Designing a minibinder for a fungal gamma-glutamylcyclotransferase

The target is a putative gamma-glutamylcyclotransferase from a Sordariomycetes fungus, and the binder is a 64-residue miniprotein.

Target sequence: MSTSPKPLFVYGTLRALPLLAWALTGEATQVDAIKGMLRKATVSGYKRCALHDCDYPAAIKDENSSIDRYVLLLETTSQRRKLDDFEEVYKAMPVTASIIKDSEDDKEEETIEVDMYVWDGDMTKISPEPWELELFMADRLDDWLDLFDGMELVGSSED

Starting binder: ERRRLSRINEEDLTPEEREVLLGFYSSVDRVKREARDPRVRFRIIKLLIANVKRVARFLRRPRR

The site combines helices and loops. Its hydrophobic part includes target W22, Y56, F86, W144, L147, F148, M151, L153 and V154, and nearby lie the acidic D53, D55, D85, E88 and D143. The binder meets it mainly through its second helix. All structures and effects described here are computational predictions, and none has been checked in the laboratory.

Each candidate is compared with the parent, the best design up to that point. Substitutions are always in the binder, and target residues are identified as such.

1. L48I changes a leucine in the second helix that has no steady contact with the target. Predicted binding is reduced, and the candidate cannot be placed on the target with confidence. Contacts do not explain this, although a β-branched isoleucine may suit the helix less well.

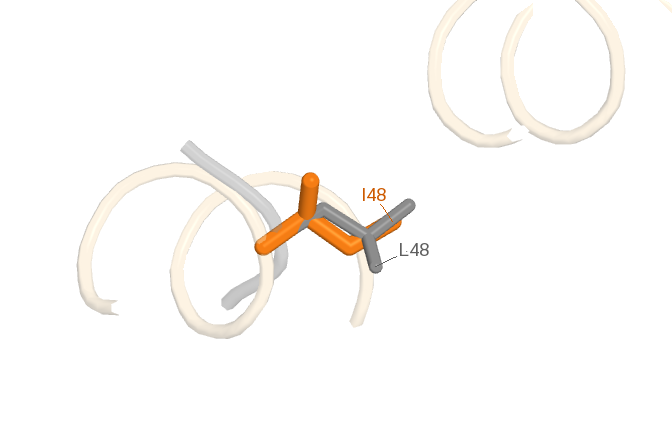
L48I, with the old side chain in gray and the new one in orange; target residues, blue in these close-ups, are too distant to appear here. Each close-up shows one of several predicted models, with close polar atoms joined by dashes; the text counts only contacts that most of the models share.

2. K46H replaces a second-helix lysine that lies against target Y56, F86, W144 and F148, hydrogen-bonds to the F86 backbone and forms a salt bridge with E87. The modelled interaction gets weaker, with no reliable pose. Histidine is shorter and mostly neutral, so it probably cannot both cross the aromatic rings and reach the polar partners.

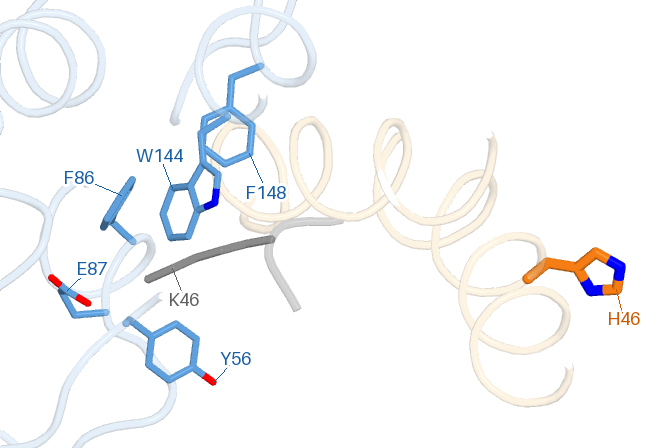
K46H overlaid on the parent's pose, with target Y56, F86, E87, W144 and F148.

3. R3Q alters an arginine in the N-terminal loop that only grazes target D139. Predicted binding is essentially unchanged. The glutamine rests against target D146, and binder R54 gains a contact with target D53, but neither brings a clear benefit, so the parent stays. This arginine's charge appears dispensable.

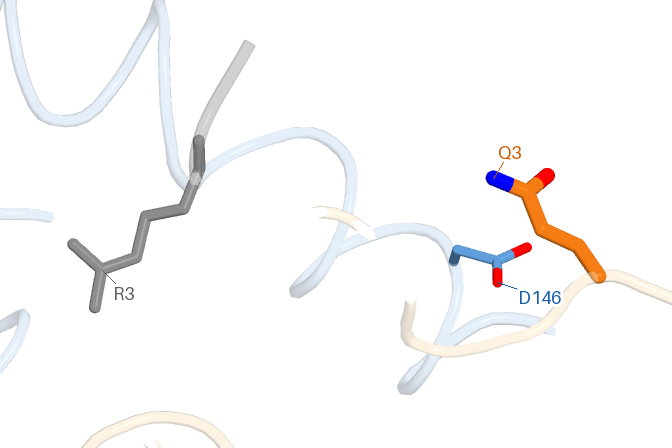
R3Q beside target D146, with the parent overlaid on the candidate's pose.

4. R39Y acts near the start of the second helix. The arginine forms a salt bridge with target D85, touches V154 and hydrogen-bonds to the G155 backbone, while sitting close to the like-charged R81. The substitution is predicted to weaken binding, and the pose becomes uncertain. Losing the salt bridge likely costs more than any relief from repulsion gains.

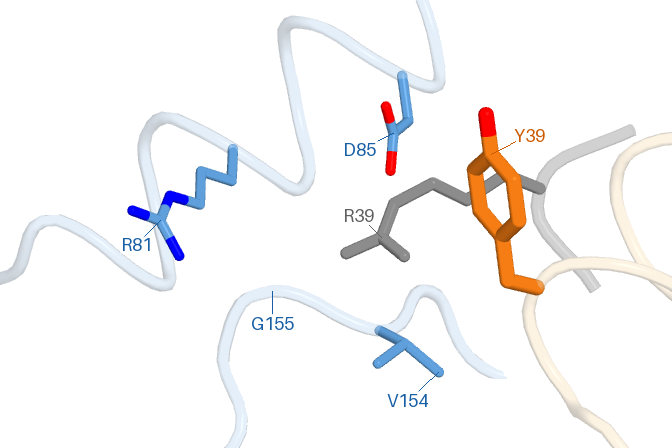
R39Y with target R81, D85, V154 and G155.

5. R3K, I49A, V52L and K53A come together. Binder R3 grazes target D139. In the second helix, I49 contacts target W144 and L147 and makes a backbone hydrogen bond to R140, V52 touches target R140, and K53 brushes target D53. Predicted binding is improved, and this candidate becomes the parent.

A49 keeps the hydrogen bond and the contact with target W144, L52 now meets target D143, A53 grazes target R140, and K3 has no steady partner. Binder K32 and R41 both gain contact with target M151, and K32 adds a hydrogen bond to the target D149 backbone. Smaller side chains at 49 and 53 may let the helix settle better, but no single substitution can take the credit.

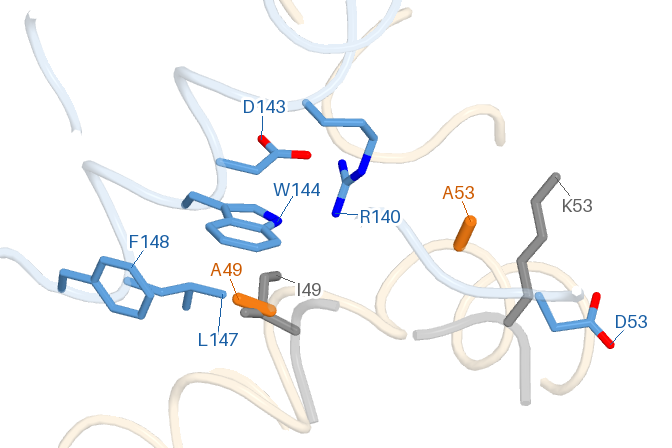
I49A and K53A with target D53, R140, D143, W144, L147 and F148.

6. L5Y and F42L pair a loop change with one in the second helix. Binder L5 lightly touches target R140 and D143, whereas F42 nestles among target W22, F86, F148, M151 and L153. Predicted binding is weaker, and no dependable pose emerges. Leucine may underfill that hydrophobic pocket, though this pair alone cannot separate the two effects.

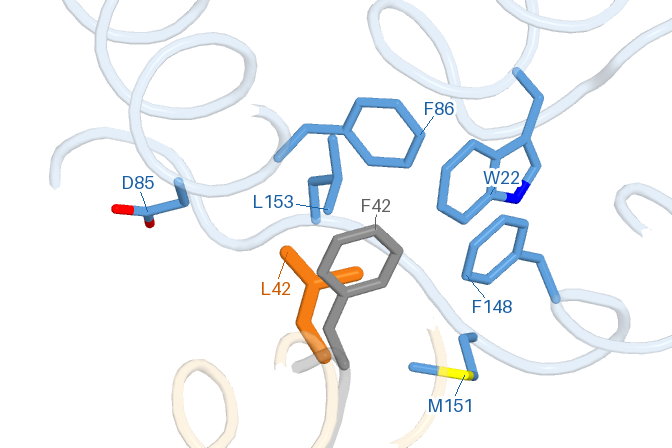
F42L with target W22, D85, F86, F148, M151 and L153.

7. R39I puts a branched hydrophobic residue in place of the arginine that pairs with target D85 and touches V154. It is predicted to diminish binding, leaving the binder's placement unclear. Isoleucine could in principle lie against the valine, but like tyrosine it offers the aspartate no positive charge.

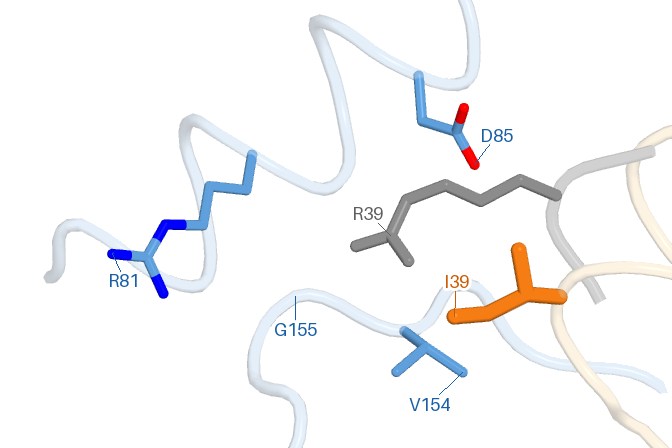
R39I with target R81, D85, V154 and G155.

8. F42Y adds a hydroxyl to the ring enclosed by target W22, F86, F148, M151 and L153. The modelled interaction gets weaker and lacks a trustworthy pose. The pocket may have no room for the extra atom, or no partner to repay the cost of burying a polar group.

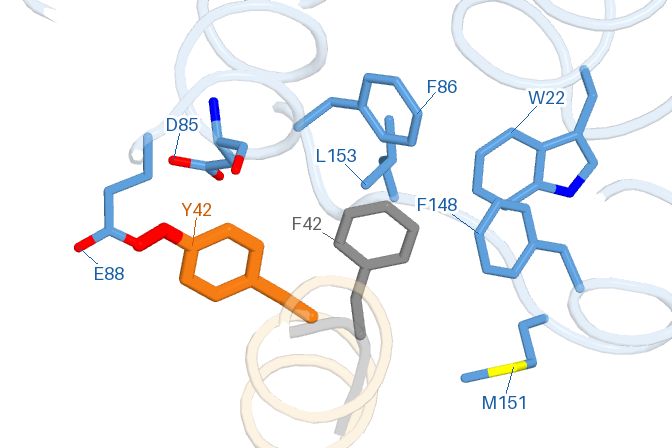
F42Y with target W22, D85, F86, E88, F148, M151 and L153.

9. R41M, R43K, A49N and A50R all fall in the second helix. Binder R41 touches target M151, and R43 forms a salt bridge with target E88. A49 contacts target R140 and W144, while A50 lies against target Y56 and shares a backbone hydrogen bond with D55. Predicted binding is much weaker, with no credible pose. Larger residues at two close-fitting alanines could crowd the interface, but any of the four may contribute.

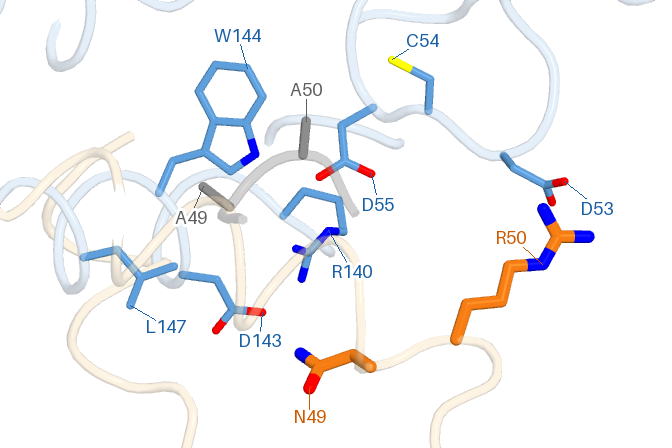
A50R and A49N overlaid on the parent's pose, with target D53, C54, D55, R140, D143, W144 and L147.

10. R4E, R41M, R43K and K46F each replace a basic residue. Binder R4 and R43 form salt bridges with target D142 and E88 respectively, R41 touches target M151, and K46 crosses the target's aromatic residues to reach E87. Predicted binding is sharply reduced, and the pose is unresolved. Removing three positive charges and adding a negative one plausibly suits this acidic surface poorly, though the individual effects are unknown.

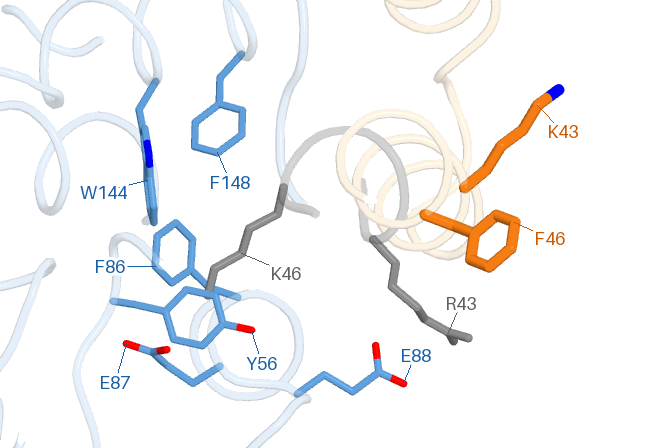
K46F and R43K overlaid on the parent's pose, with target Y56, F86, E87, E88, W144 and F148.

11. L5M and K32R are both conservative. Binder L5 grazes target R140 and D143, while K32, in the first helix, hydrogen-bonds to the backbone of target L147 and D149 and touches M151. The pair is predicted to weaken binding, and the model finds no convincing placement. Lysine's compact tip may fit those backbone groups better than arginine's, but L5M could also be responsible.

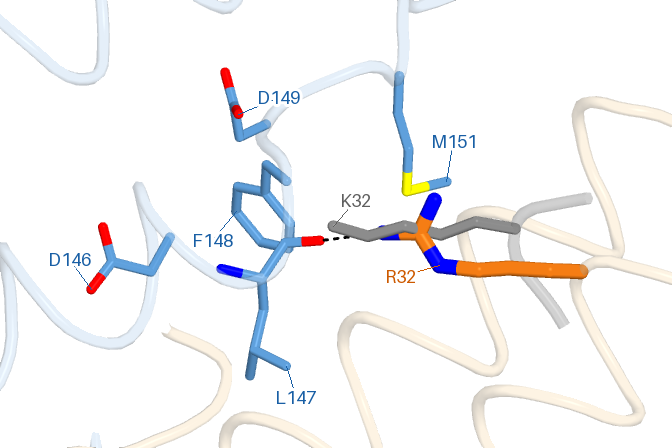
K32R with target D146, L147, F148, D149 and M151.

12. L52Q and R57S lie late in the second helix, where L52 touches target D143 and R57 forms a salt bridge with target D53. Predicted binding stays about the same, and the parent is retained. Q52 contacts target D143 and L147, while S57 has no steady partner. Three other contacts disappear: binder R7 with target D139, binder K46 with target F148, and binder A50 with the target D55 backbone. This end of the helix seems tolerant, unless the two substitutions offset each other.

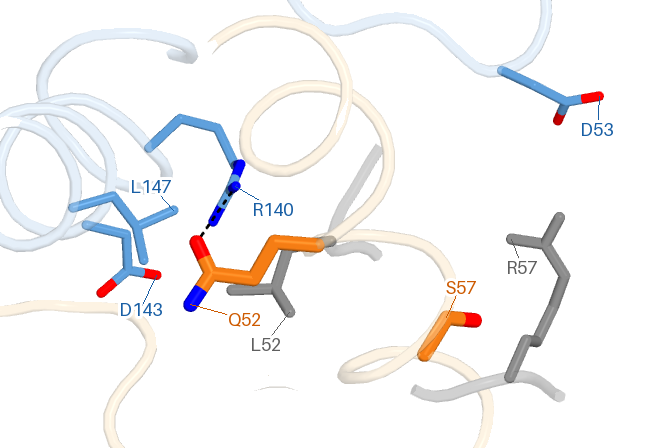
L52Q and R57S with target D53, R140, D143 and L147.

13. K46F returns, now with L52I. The lysine contacts target Y56, F86, E87, W144 and F148, and the leucine touches target D143. Predicted binding is reduced, without a well-defined pose. Phenylalanine might seem a match for aromatic neighbours, but it supplies neither a charge nor a side-chain hydrogen bond. That reading agrees with K46H, although L52I may share the blame.

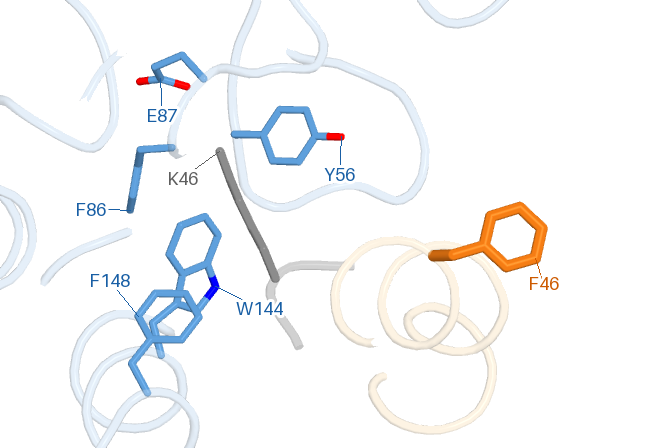
K46F overlaid on the parent's pose, with target Y56, F86, E87, W144 and F148.

14. F42L is tried alone, shrinking the side chain that sits among target W22, F86, F148, M151 and L153. The modelled interaction gets weaker, and the pose is again doubtful. This substitution is therefore unfavorable even without L5Y. Taken with F42Y, it suggests that the pocket needs phenylalanine's particular size and nonpolar ring.

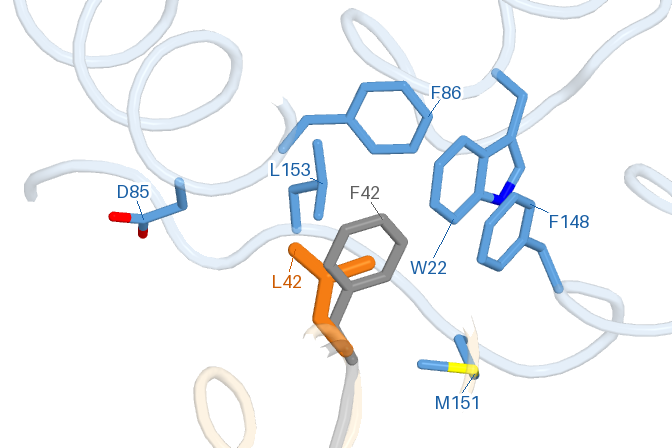
F42L with target W22, D85, F86, F148, M151 and L153.

15. R39M swaps the arginine beside target D85 and V154 for another long, flexible side chain. Predicted binding is weaker, and the candidate has no settled position on the target. Aromatic, branched and flexible neutral replacements have all fared worse, which points to arginine's charged, hydrogen-bonding tip as the feature that matters.

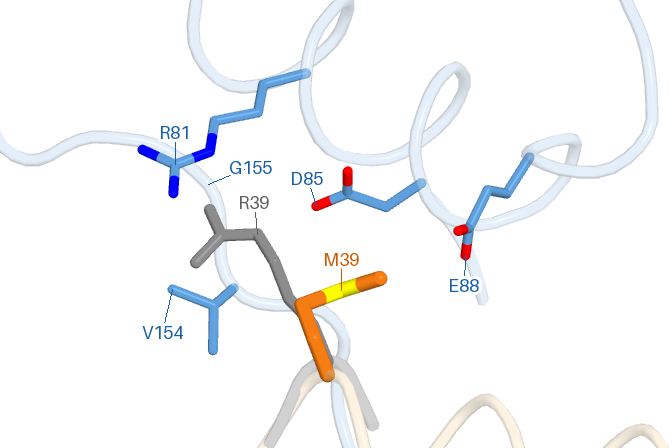
R39M with target R81, D85, E88, V154 and G155.

16. A50D introduces an acid where the alanine touches target Y56 and makes a backbone hydrogen bond with D55. It is predicted to boost binding greatly, and it is carried forward into the new parent.

D50 hydrogen-bonds to target Y56 while still lying against it. Elsewhere, binder S6 gains a hydrogen bond to target D143, binder R39 gains one to the target V154 backbone, and binder L52 reaches target L147. Binder K46 loses its contacts with target Y56 and E87, and R39 keeps its salt bridge to target D85 but fits less closely against it. A short hydrogen-bond acceptor aimed at the tyrosine probably explains the gain, despite the acidic surroundings.

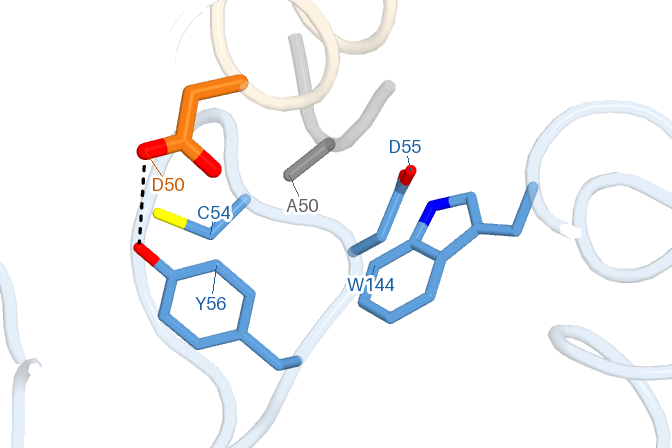
A50D with target C54, D55, Y56 and W144.

17. R41W places a large aromatic ring where the arginine rests against target M151. Predicted binding is far weaker, and no reliable pose remains. Tryptophan may be too bulky here, or the positive charge may matter near the target's acidic loop. Both candidates containing R41M also lost that charge and fell steeply, though they carried other substitutions.

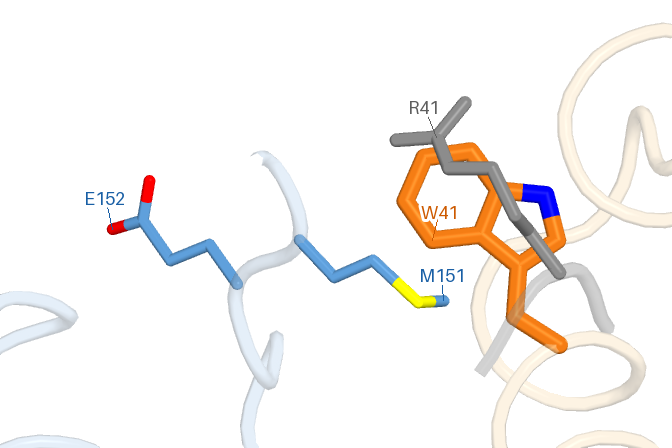
R41W with target M151 and E152.

18. I45M changes a second-helix residue that contacts target L147, F148 and M151. The modelled interaction is about as strong as before, so the parent keeps isoleucine. Methionine touches the same three residues, and binder K32 gains a hydrogen bond to the target D146 backbone. This patch apparently accepts more than one hydrophobic shape.

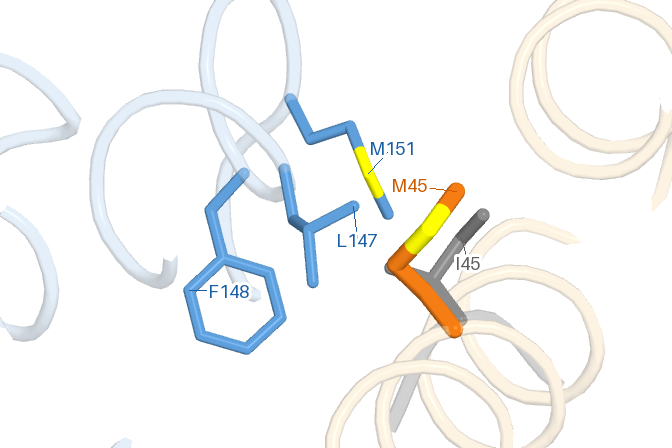
I45M with target L147, F148 and M151.

19. K46R and V55I are combined. In this parent, K46 contacts target F86, W144 and F148 and hydrogen-bonds to the F86 backbone, while V55, further along the helix, has no steady target contact. The pair is predicted to strengthen binding, and both substitutions are kept.

R46 lies against target Y56 and W144, giving up the contacts with F86 and F148. I55 still has no steady partner, and binder K3 loses a contact with target D146. Unlike histidine or phenylalanine, arginine preserves a long, positively charged side chain, and its flat tip may favor the aromatic rings. V55I could also help from within the binder, so the credit cannot be divided.

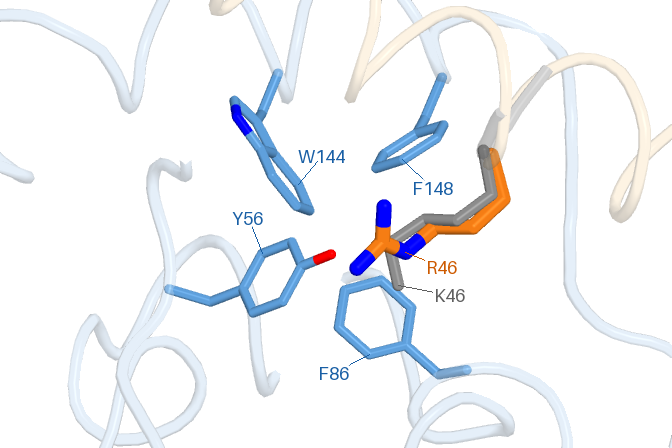
K46R with target Y56, F86, W144 and F148.

The best design overall is candidate 19, which carries R3K, K46R, I49A, A50D, V52L, K53A and V55I. Its predicted binding is much stronger than that of the starting binder, and its interface is modelled with confidence.

Final binder: ERKRLSRINEEDLTPEEREVLLGFYSSVDRVKREARDPRVRFRIIRLLADNLARIARFLRRPRR

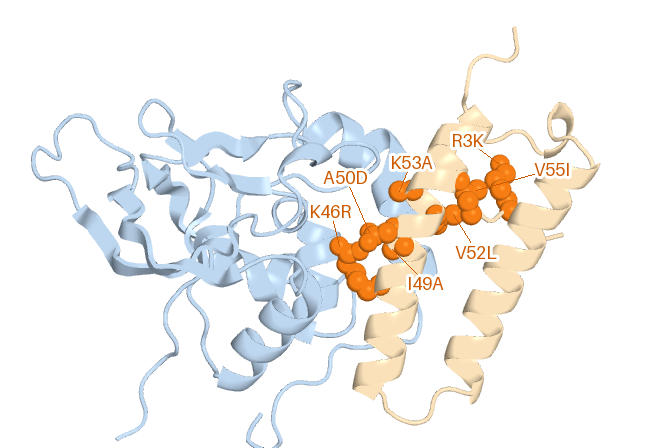
The final complex, with the target in pale blue, the binder in pale orange and side chains that differ from the start as orange spheres.

For this target, the predictions favor a helix with a hydrophobic anchor and specific polar contacts around it. Binder position 42 needs phenylalanine for the pocket formed by target W22, F86, F148, M151 and L153. Position 45 accepts isoleucine or methionine, and binder F24 and V28 add hydrophobic contact with target L147. At position 50, aspartate hydrogen-bonding to target Y56 gives the clearest gain from a single substitution.

Around this core, the models favor arginine at 39 to pair with target D85, arginine at 41 beside target M151, and a long basic residue at 46 against the target's aromatic rings. Binder K32 and R43, which engage the target backbone and E88, are sensible to keep, as is alanine at 49, although none was varied alone. Positions 3, 52 and 57 appear more forgiving.

The predictions argue against leucine or tyrosine at 42, neutral residues at 39, tryptophan at 41, ring-bearing side chains at 46 and the removal of several positive charges at once. They also favor keeping leucine at 48, where even a conservative substitution with no steady target contact to lose weakens predicted binding.